How does a binder grip a surface where greasy side chains sit among charged ones? This site on a bacterial Rrf2 family transcriptional regulator mixes both across its helices and loops, so a nanobody must cover the hydrophobic patches without burying unpaired charges.

Target sequence: MSYSLSLSKAILVVIFVSDKIQQGMFDFLPTKTIAEVINIPRPTLVKILQNLSRVGILETKEGKNGGVRLAKSPKELTVLDIFNAMESDKSLFQTSFNILAEGGRPDKAQESVAQLLNSAEREMKKTLATKTIAEILEEMS

Starting nanobody: QLQLVESGGGLVQAGGSMRLSCAASRNIYGLDMGWHRQAPGKQRELVAKILVDNTKYADSVKGRFTISRDNTKNTVYLQMNSLKVEDTAVYYCAAQSFFSRKAYWGQGTQVTVSS

This is the structural model for those sequences.
């Protein structure tokens, strides 16, 4: 699965959970309902839910009336928060190269590429931090 | 476009039962399906909703009404038991897609409960 597709699915899952809880149909949204309405394979959905729960974006309840719900207000939850949950602690770009060049250290070209990619990552994250889940829900209206 | 056609309404005595049907023009799987009602001079109110296997009922009908669906027939049902005069209303079938955000309504079917 491509990197951008997994993030898009995670954002959509959070939006769906927020929408259905707000509508008062569920206290916790069952995993089966999410998988079937959004048409996400169960293994993919489980991985998304685990990542989101690990960092406190979702909370879970086991049992017959269980499922997931937001642990944070949609007004306080940014797209960057979802991005960070899906990408764990790793940088978007792998800029730490273990290239054994003559002399055993990175050259000027490698440093220049790393600086460019780190700057691109910062600008992308800045953009993702500007949009909350509440704002996306409002735009959908 | 999704078209919804209600049927099964009519006159029934208090304490009686009636089943409403809502035929959809295409697949309803994954849609928020529901029944609403509007009594004369009153606002339209939710009666029951179904999404996949999950249901929700208005307090006034809980235990007496049952919403269900048959995906092979693209049909949603409302089984109404122990009917009361205050259940008299026009009953509307409704559907909403999460993705398109569009709501679809049927034309309504009259249910009249006589004492």
């Amino acid at each position: 699965m491509s990197y951008s597709l997994s993030l898009s699915k995670a954002i959509l899952v959070v939006i769906f959970v927020s929408d259905k809880i707000q509508q008062g149909m569920f206290d916790f949204l069952p995993t089966k309902t999410i998988a079937e309405v959004i048409n996400i394979p169960r293994p993919t959905l489980v991985k998304i839910l685990q990542n989101l729960s690990r960092v406190g974006i979702l909370e879970t309840k086991e049992g017959k009336n269980g499922g997931v719900r937001l642990a944070k207000s949609p007004k306080e939850l940014t797209v960057l928060d979802i991005f960070n949950a899906m990408e764990s602690d790793k940088s978007l770009f792998q800029t730490s190269f273990n290239i054994l060049a003559e002399g055993g250290r990175p050259d000027k070209a490698q440093e220049s590429v790393a600086q460019l990619l780190n700057s691109a990552e910062r600008e992308m994250k800045k953009t993702l931090a500007t949009k909350t889940i509440a704002e996306i829900l409002e735009e959908m209206s | 476009q999704l078209q919804l056609v209600e049927s099964g309404g009519g006159l029934v005595q208090a304490g009686g039962s009636m089943r409403l049907s809502c035929a959809a023009s295409r697949n309803i799987y994954g849609l928020d399906m529901g029944w609403h009602r509007q009594a004369p001079g009153k606002q339209r109110e939710l009666v029951a909703k179904i999404l996949v296997d999950n249901t929700k009922y208005a307090d006034s009908v809980k235990g007496r009404f049952t919403i269900s669906r048959d995906n092979t027939k693209n049909t949603v049902y409302l089984q109404m038991n122990s009917l009361k005069v205050e259940d008299t209303a026009v009953y509307y079938c409704a559907a909403q897609s999460f993705f398109s955000r569009k709501a679809y309504w049927g034309q309504g079917t009259q249910v009249t409960v006589s004492s």

All structures and binding outcomes here come from a predictive model, not from measurements. Numbering runs sequentially along each chain, with no antibody scheme. Target residues are labelled as such, and all others are the nanobody's. Each step mutates the current lead, initially the starting nanobody.

## Step 1: D53T

Q: What does D53T do in CDR2?

A: Predicted affinity falls sharply. D53 forms a salt bridge with target K32, which neutral threonine cannot replace. That may be the cause, though the mutant has no reliable structure to check.

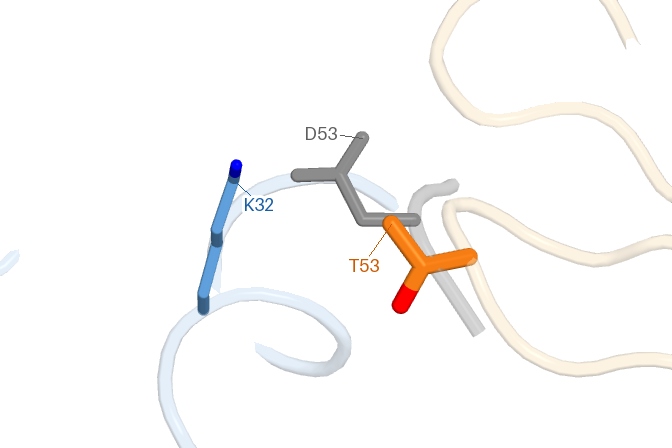
D53T beside target K32, with the old side chain gray, the new one orange and the target blue. Only one of the repeated predictions is pictured each time, with dashes for its possible hydrogen bonds; the text goes by what most predictions agree on, which may be fewer bonds.

## Step 2: K49V

Q: What about K49V, also in CDR2?

A: Predicted affinity holds steady, and the current lead stays. Both side chains rest against target M25, suggesting that this contact needs no charge.

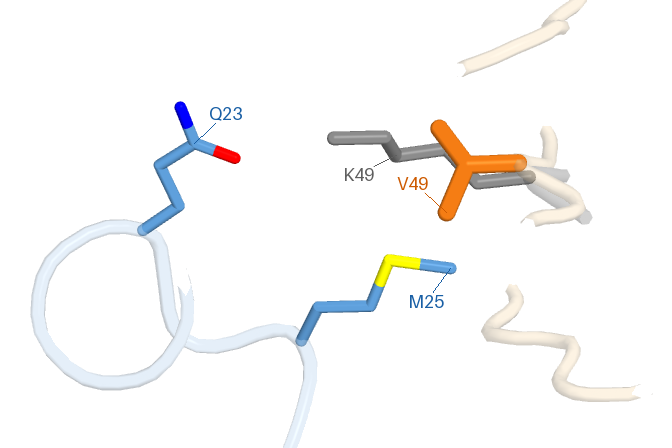
K49V with target Q23 and M25.

## Step 3: F98H

Q: How does F98H fare in CDR3?

A: Predicted binding is about the same, so F98 remains. Phenylalanine touches target L12, I15, F16, D19 and M140. Histidine meets target F16, K20 and V37, hydrogen bonding to that lysine. New contacts from K49 and F99 may help offset the lost packing.

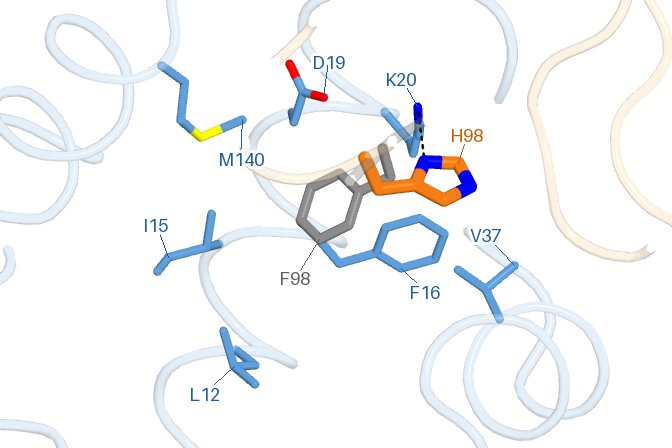
F98H among target L12, F16, K20 and M140.

## Step 4: Y29H+V52P

Q: What follows from Y29H+V52P, spanning CDR1 and CDR2?

A: The pair is predicted to destabilize the complex severely. Y29 hydrogen bonds to target E36, and V52 lies against target T33 and E36. Histidine is shorter and proline may distort the loop, but with no dependable structure, blame stays unassigned.

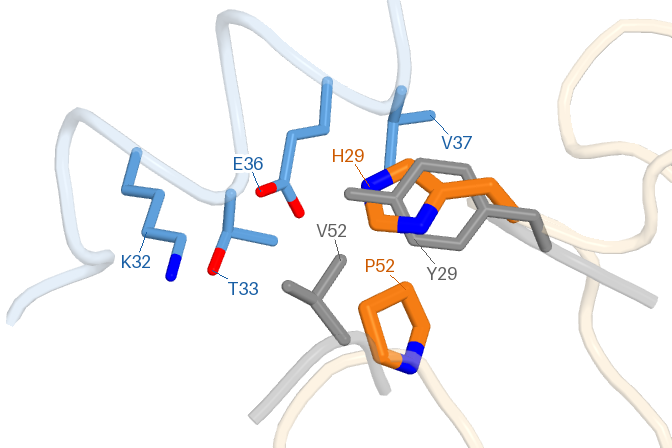
Y29H+V52P near target T33 and E36.

## Step 5: Y29W+F98W

Q: What happens with the larger rings of Y29W+F98W?

A: Predicted affinity decreases, and the nanobody's placement becomes uncertain. Tryptophan lacks the hydroxyl that Y29 can offer target E36, and it may crowd the helical patch around F98.

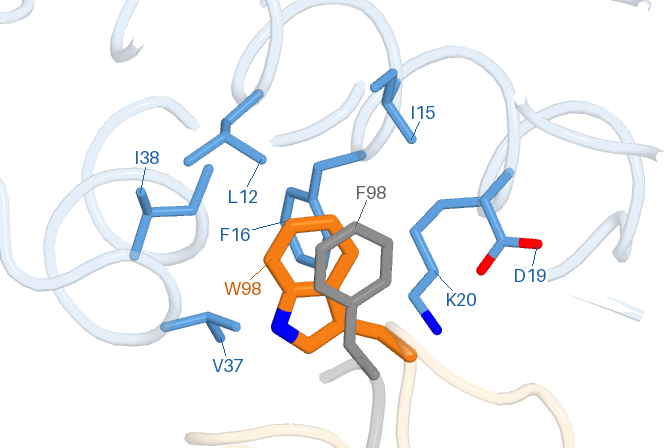
F98W among target L12, I15 and F16.

## Step 6: D32S+F98Y+R101N

Q: How does D32S+F98Y+R101N, across CDR1 and CDR3, compare?

A: It is expected to reduce affinity greatly, and no clear binding geometry emerges. Neutral replacements remove two salt bridges, D32 to target K20 and R101 to target D19. Those losses are plausible causes, as is tyrosine's hydroxyl entering a greasy patch.

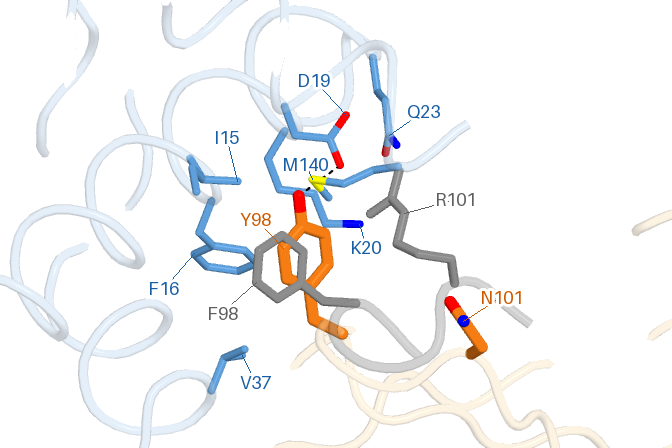
F98Y+R101N with target F16, D19 and M140.

## Step 7: K56T+F98L

Q: And the smaller side chains of K56T+F98L?

A: They are predicted to weaken binding, leaving the new contacts unresolved. In CDR2, K56 touches target M25 and hydrogen bonds to the backbone of target G24. Threonine may not reach, and leucine may cover less than F98's ring.

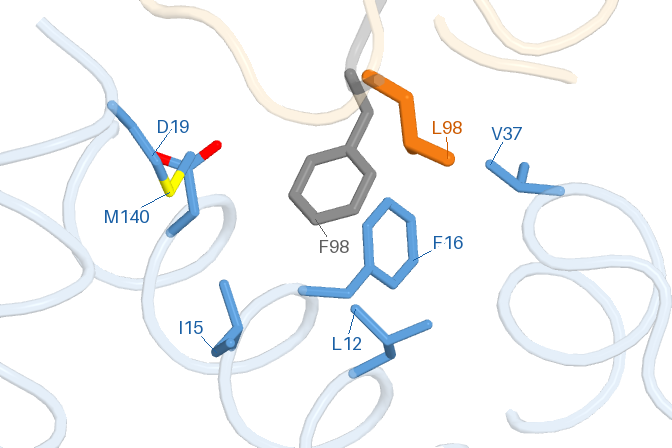
F98L near target L12, F16 and M140.

## Step 8: Y29N+N54V+K56Y

Q: What comes of Y29N+N54V+K56Y?

A: Predicted affinity rises, making this the current lead. N29 only grazes target E36, V54 keeps target F26 and P30, and Y56 lies against target M25, which L51 releases. Hydrogen bonds to target E36, T33 and G24 all go. Greasier side chains may suit the target's hydrophobic loop, but no single mutation can take the credit.

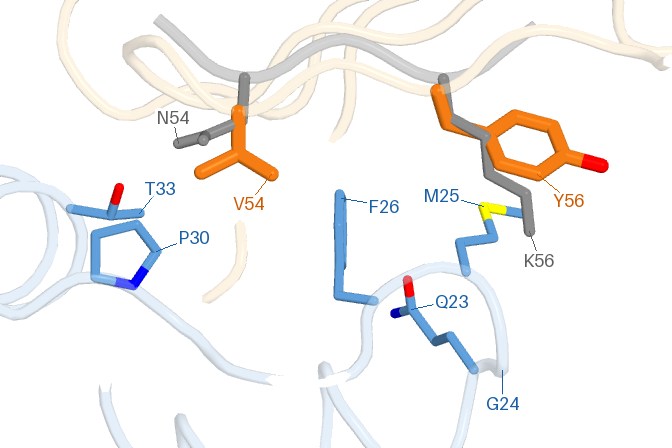
N54V+K56Y with target M25, F26 and P30.

## Step 9: L51V+R101S

Q: Where does L51V+R101S take the design?

A: Predicted affinity falls steeply, with no trustworthy arrangement of the complex. L51 in CDR2 sits against target K20 and T33, while R101 pairs with target D19 and touches target M140. Lost reach, lost charge or both could be responsible.

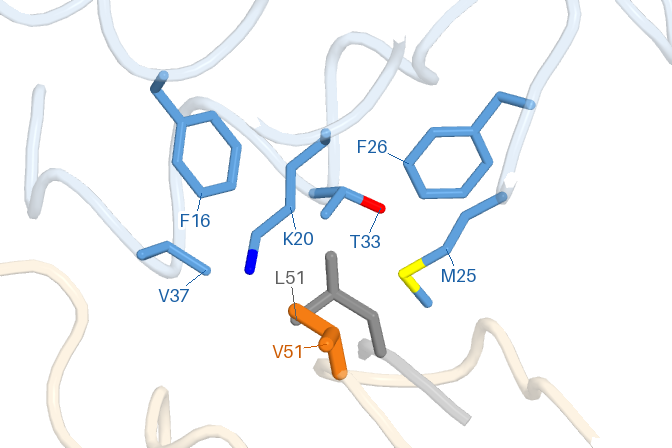
L51V near target K20, F26 and T33.

## Step 10: D32E

Q: Does the extra methylene of D32E matter in CDR1?

A: It is predicted to stabilize the complex, and joins the current lead. Both acids form a salt bridge with target K20, so the contacts alone don't explain the gain. Glutamate's length may allow a more relaxed geometry.

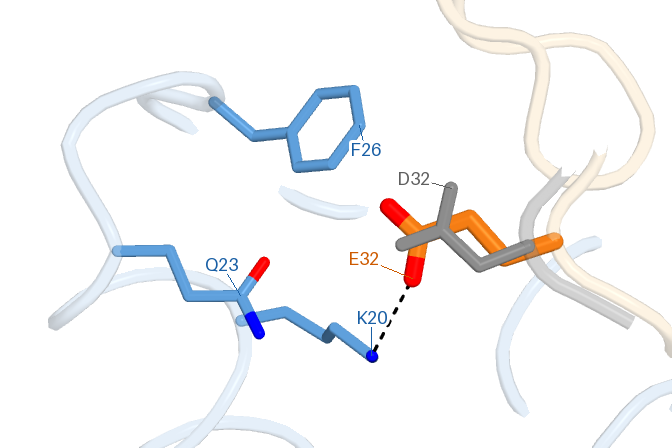
D32E with target K20, Q23 and F26.

## Step 11: D53N+V54D+Y56N

Q: How does CDR2 respond to D53N+V54D+Y56N?

A: Predicted affinity decreases dramatically, and the model finds no convincing fit. The salt bridge from D53 to target K32 is removed, an acid replaces the valine against target F26, P30 and T33, and target M25 loses its aromatic partner. Any of these could hurt.

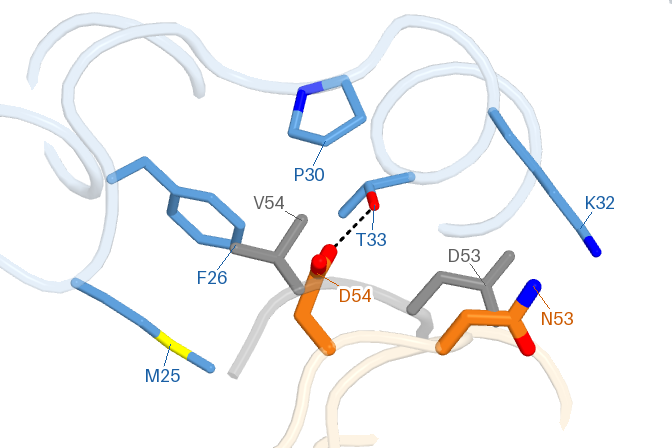
D53N+V54D near target F26, P30 and K32.

## Step 12: G30T+K49V

Q: What is the effect of G30T+K49V?

A: The pair is expected to enhance affinity, and both enter the current lead. In CDR1, G30 barely brushes target E36 and V37, whereas T30 settles against target V37. V49 keeps target M25, and E32 gains a hydrogen bond to target Q23. K49V's earlier neutrality hints at a role for threonine, but the background has since changed.

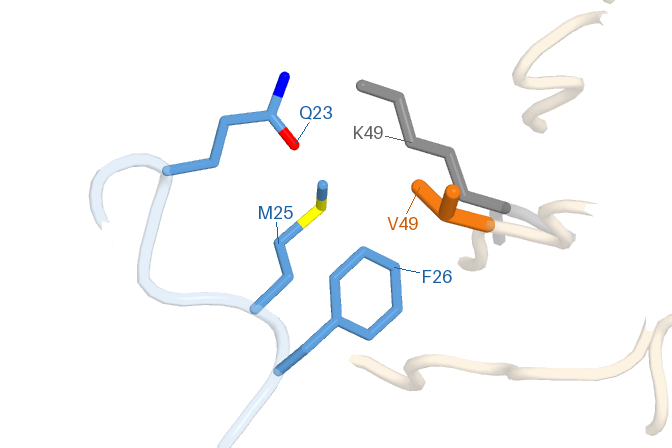
K49V with target Q23, M25 and F26.

## Step 13: L51V+V52I+D53S

Q: What do the adjacent mutations L51V+V52I+D53S produce?

A: They are predicted to weaken binding greatly. In the current lead, all three positions touch target T33, with D53 now hydrogen bonding to it. Reshaping them together may spoil that fit, though the mutant's contacts are too uncertain to read.

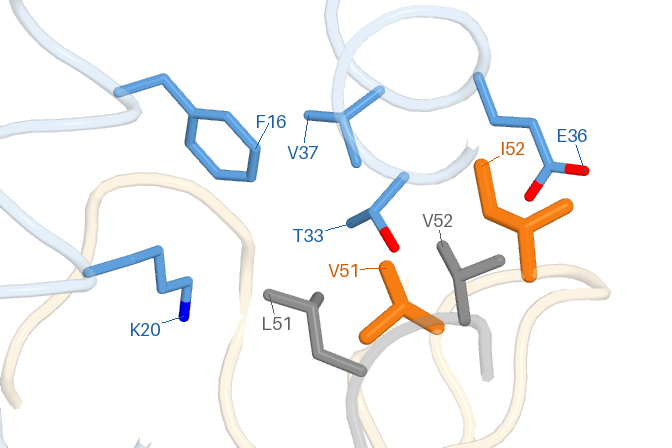
L51V+V52I near target K20, T33 and E36.

## Step 14: V52I+D53E+Y56N

Q: How does V52I+D53E+Y56N turn out?

A: Predicted affinity falls. I52 adds target V37, E53 forms a salt bridge with target K32, and N56 hydrogen bonds to the backbone of target M25. Losing the tyrosine ring and E32's bond to target Q23 may outweigh these additions.

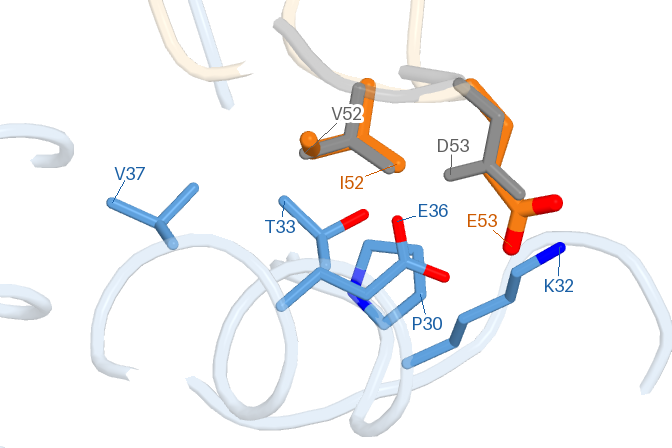
V52I+D53E with target K32, T33 and V37.

## Step 15: D53E

Q: What does D53E do alone?

A: Predicted affinity is essentially unchanged, so D53 stays. Glutamate trades the hydrogen bond to target T33 for a salt bridge with target K32 and contact with target P30. The previous decline therefore probably involves V52I or Y56N.

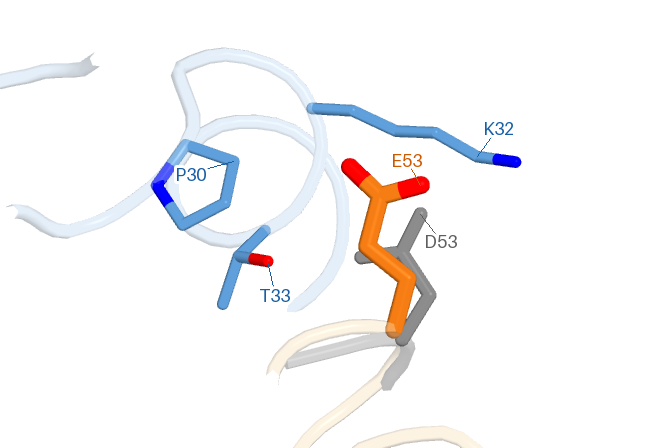
D53E with target P30, K32 and T33.

## Step 16: L51V

Q: And L51V by itself?

A: It is expected to reduce affinity, so L51 stays. Valine keeps target T33 but swaps target K20 for target F26, which Y56 also gains. Meanwhile E32, L46 and F98 lose target Q23, M25 and L12, respectively. Leucine's reach may help seat the whole interface.

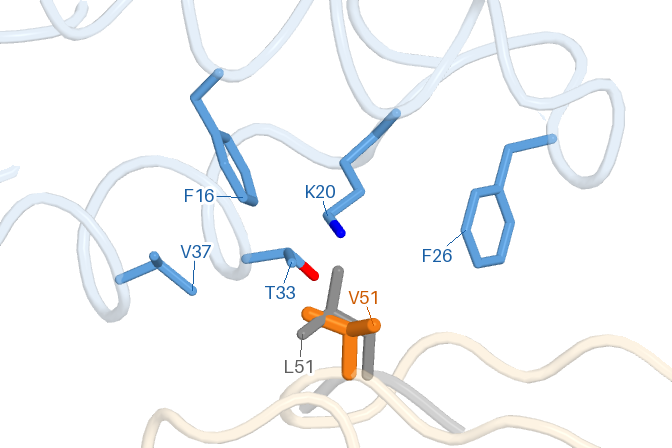
L51V among target K20, F26 and T33.

## What this target wants

The best design carries Y29N+G30T+D32E+K49V+N54V+K56Y, with a confidently modelled interface and far higher predicted affinity than the start.

Final sequence: QLQLVESGGGLVQAGGSMRLSCAASRNINTLEMGWHRQAPGKQRELVAVILVDVTYYADSVKGRFTISRDNTKNTVYLQMNSLKVEDTAVYYCAAQSFFSRKAYWGQGTQVTVSS

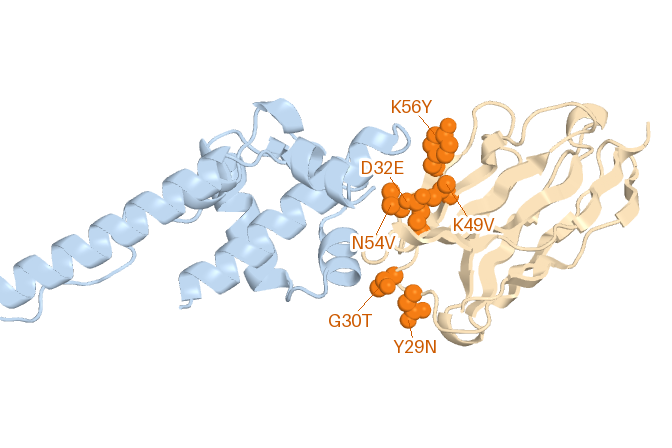
The final complex, with the target pale blue, the nanobody pale orange and mutated side chains as orange spheres.

The predictions favor hydrophobic packing flanked by paired charges. F98 and F99 cover the target's helices, with L51, V52 and T30 adding contact. Framework L46 joins V49, V54 and Y56 on the target's loop at M25, F26 and P30. E32 pairs with target K20 and R101 with target D19, while position 53 accepts either acid and position 98 tolerates histidine in the starting design.

They disfavor valine at 51 and threonine at 53. Neutralizing E32's position or R101, putting proline at 52, and placing small polar residues at 54 or 56 also look risky, although those warnings rest on combined mutations.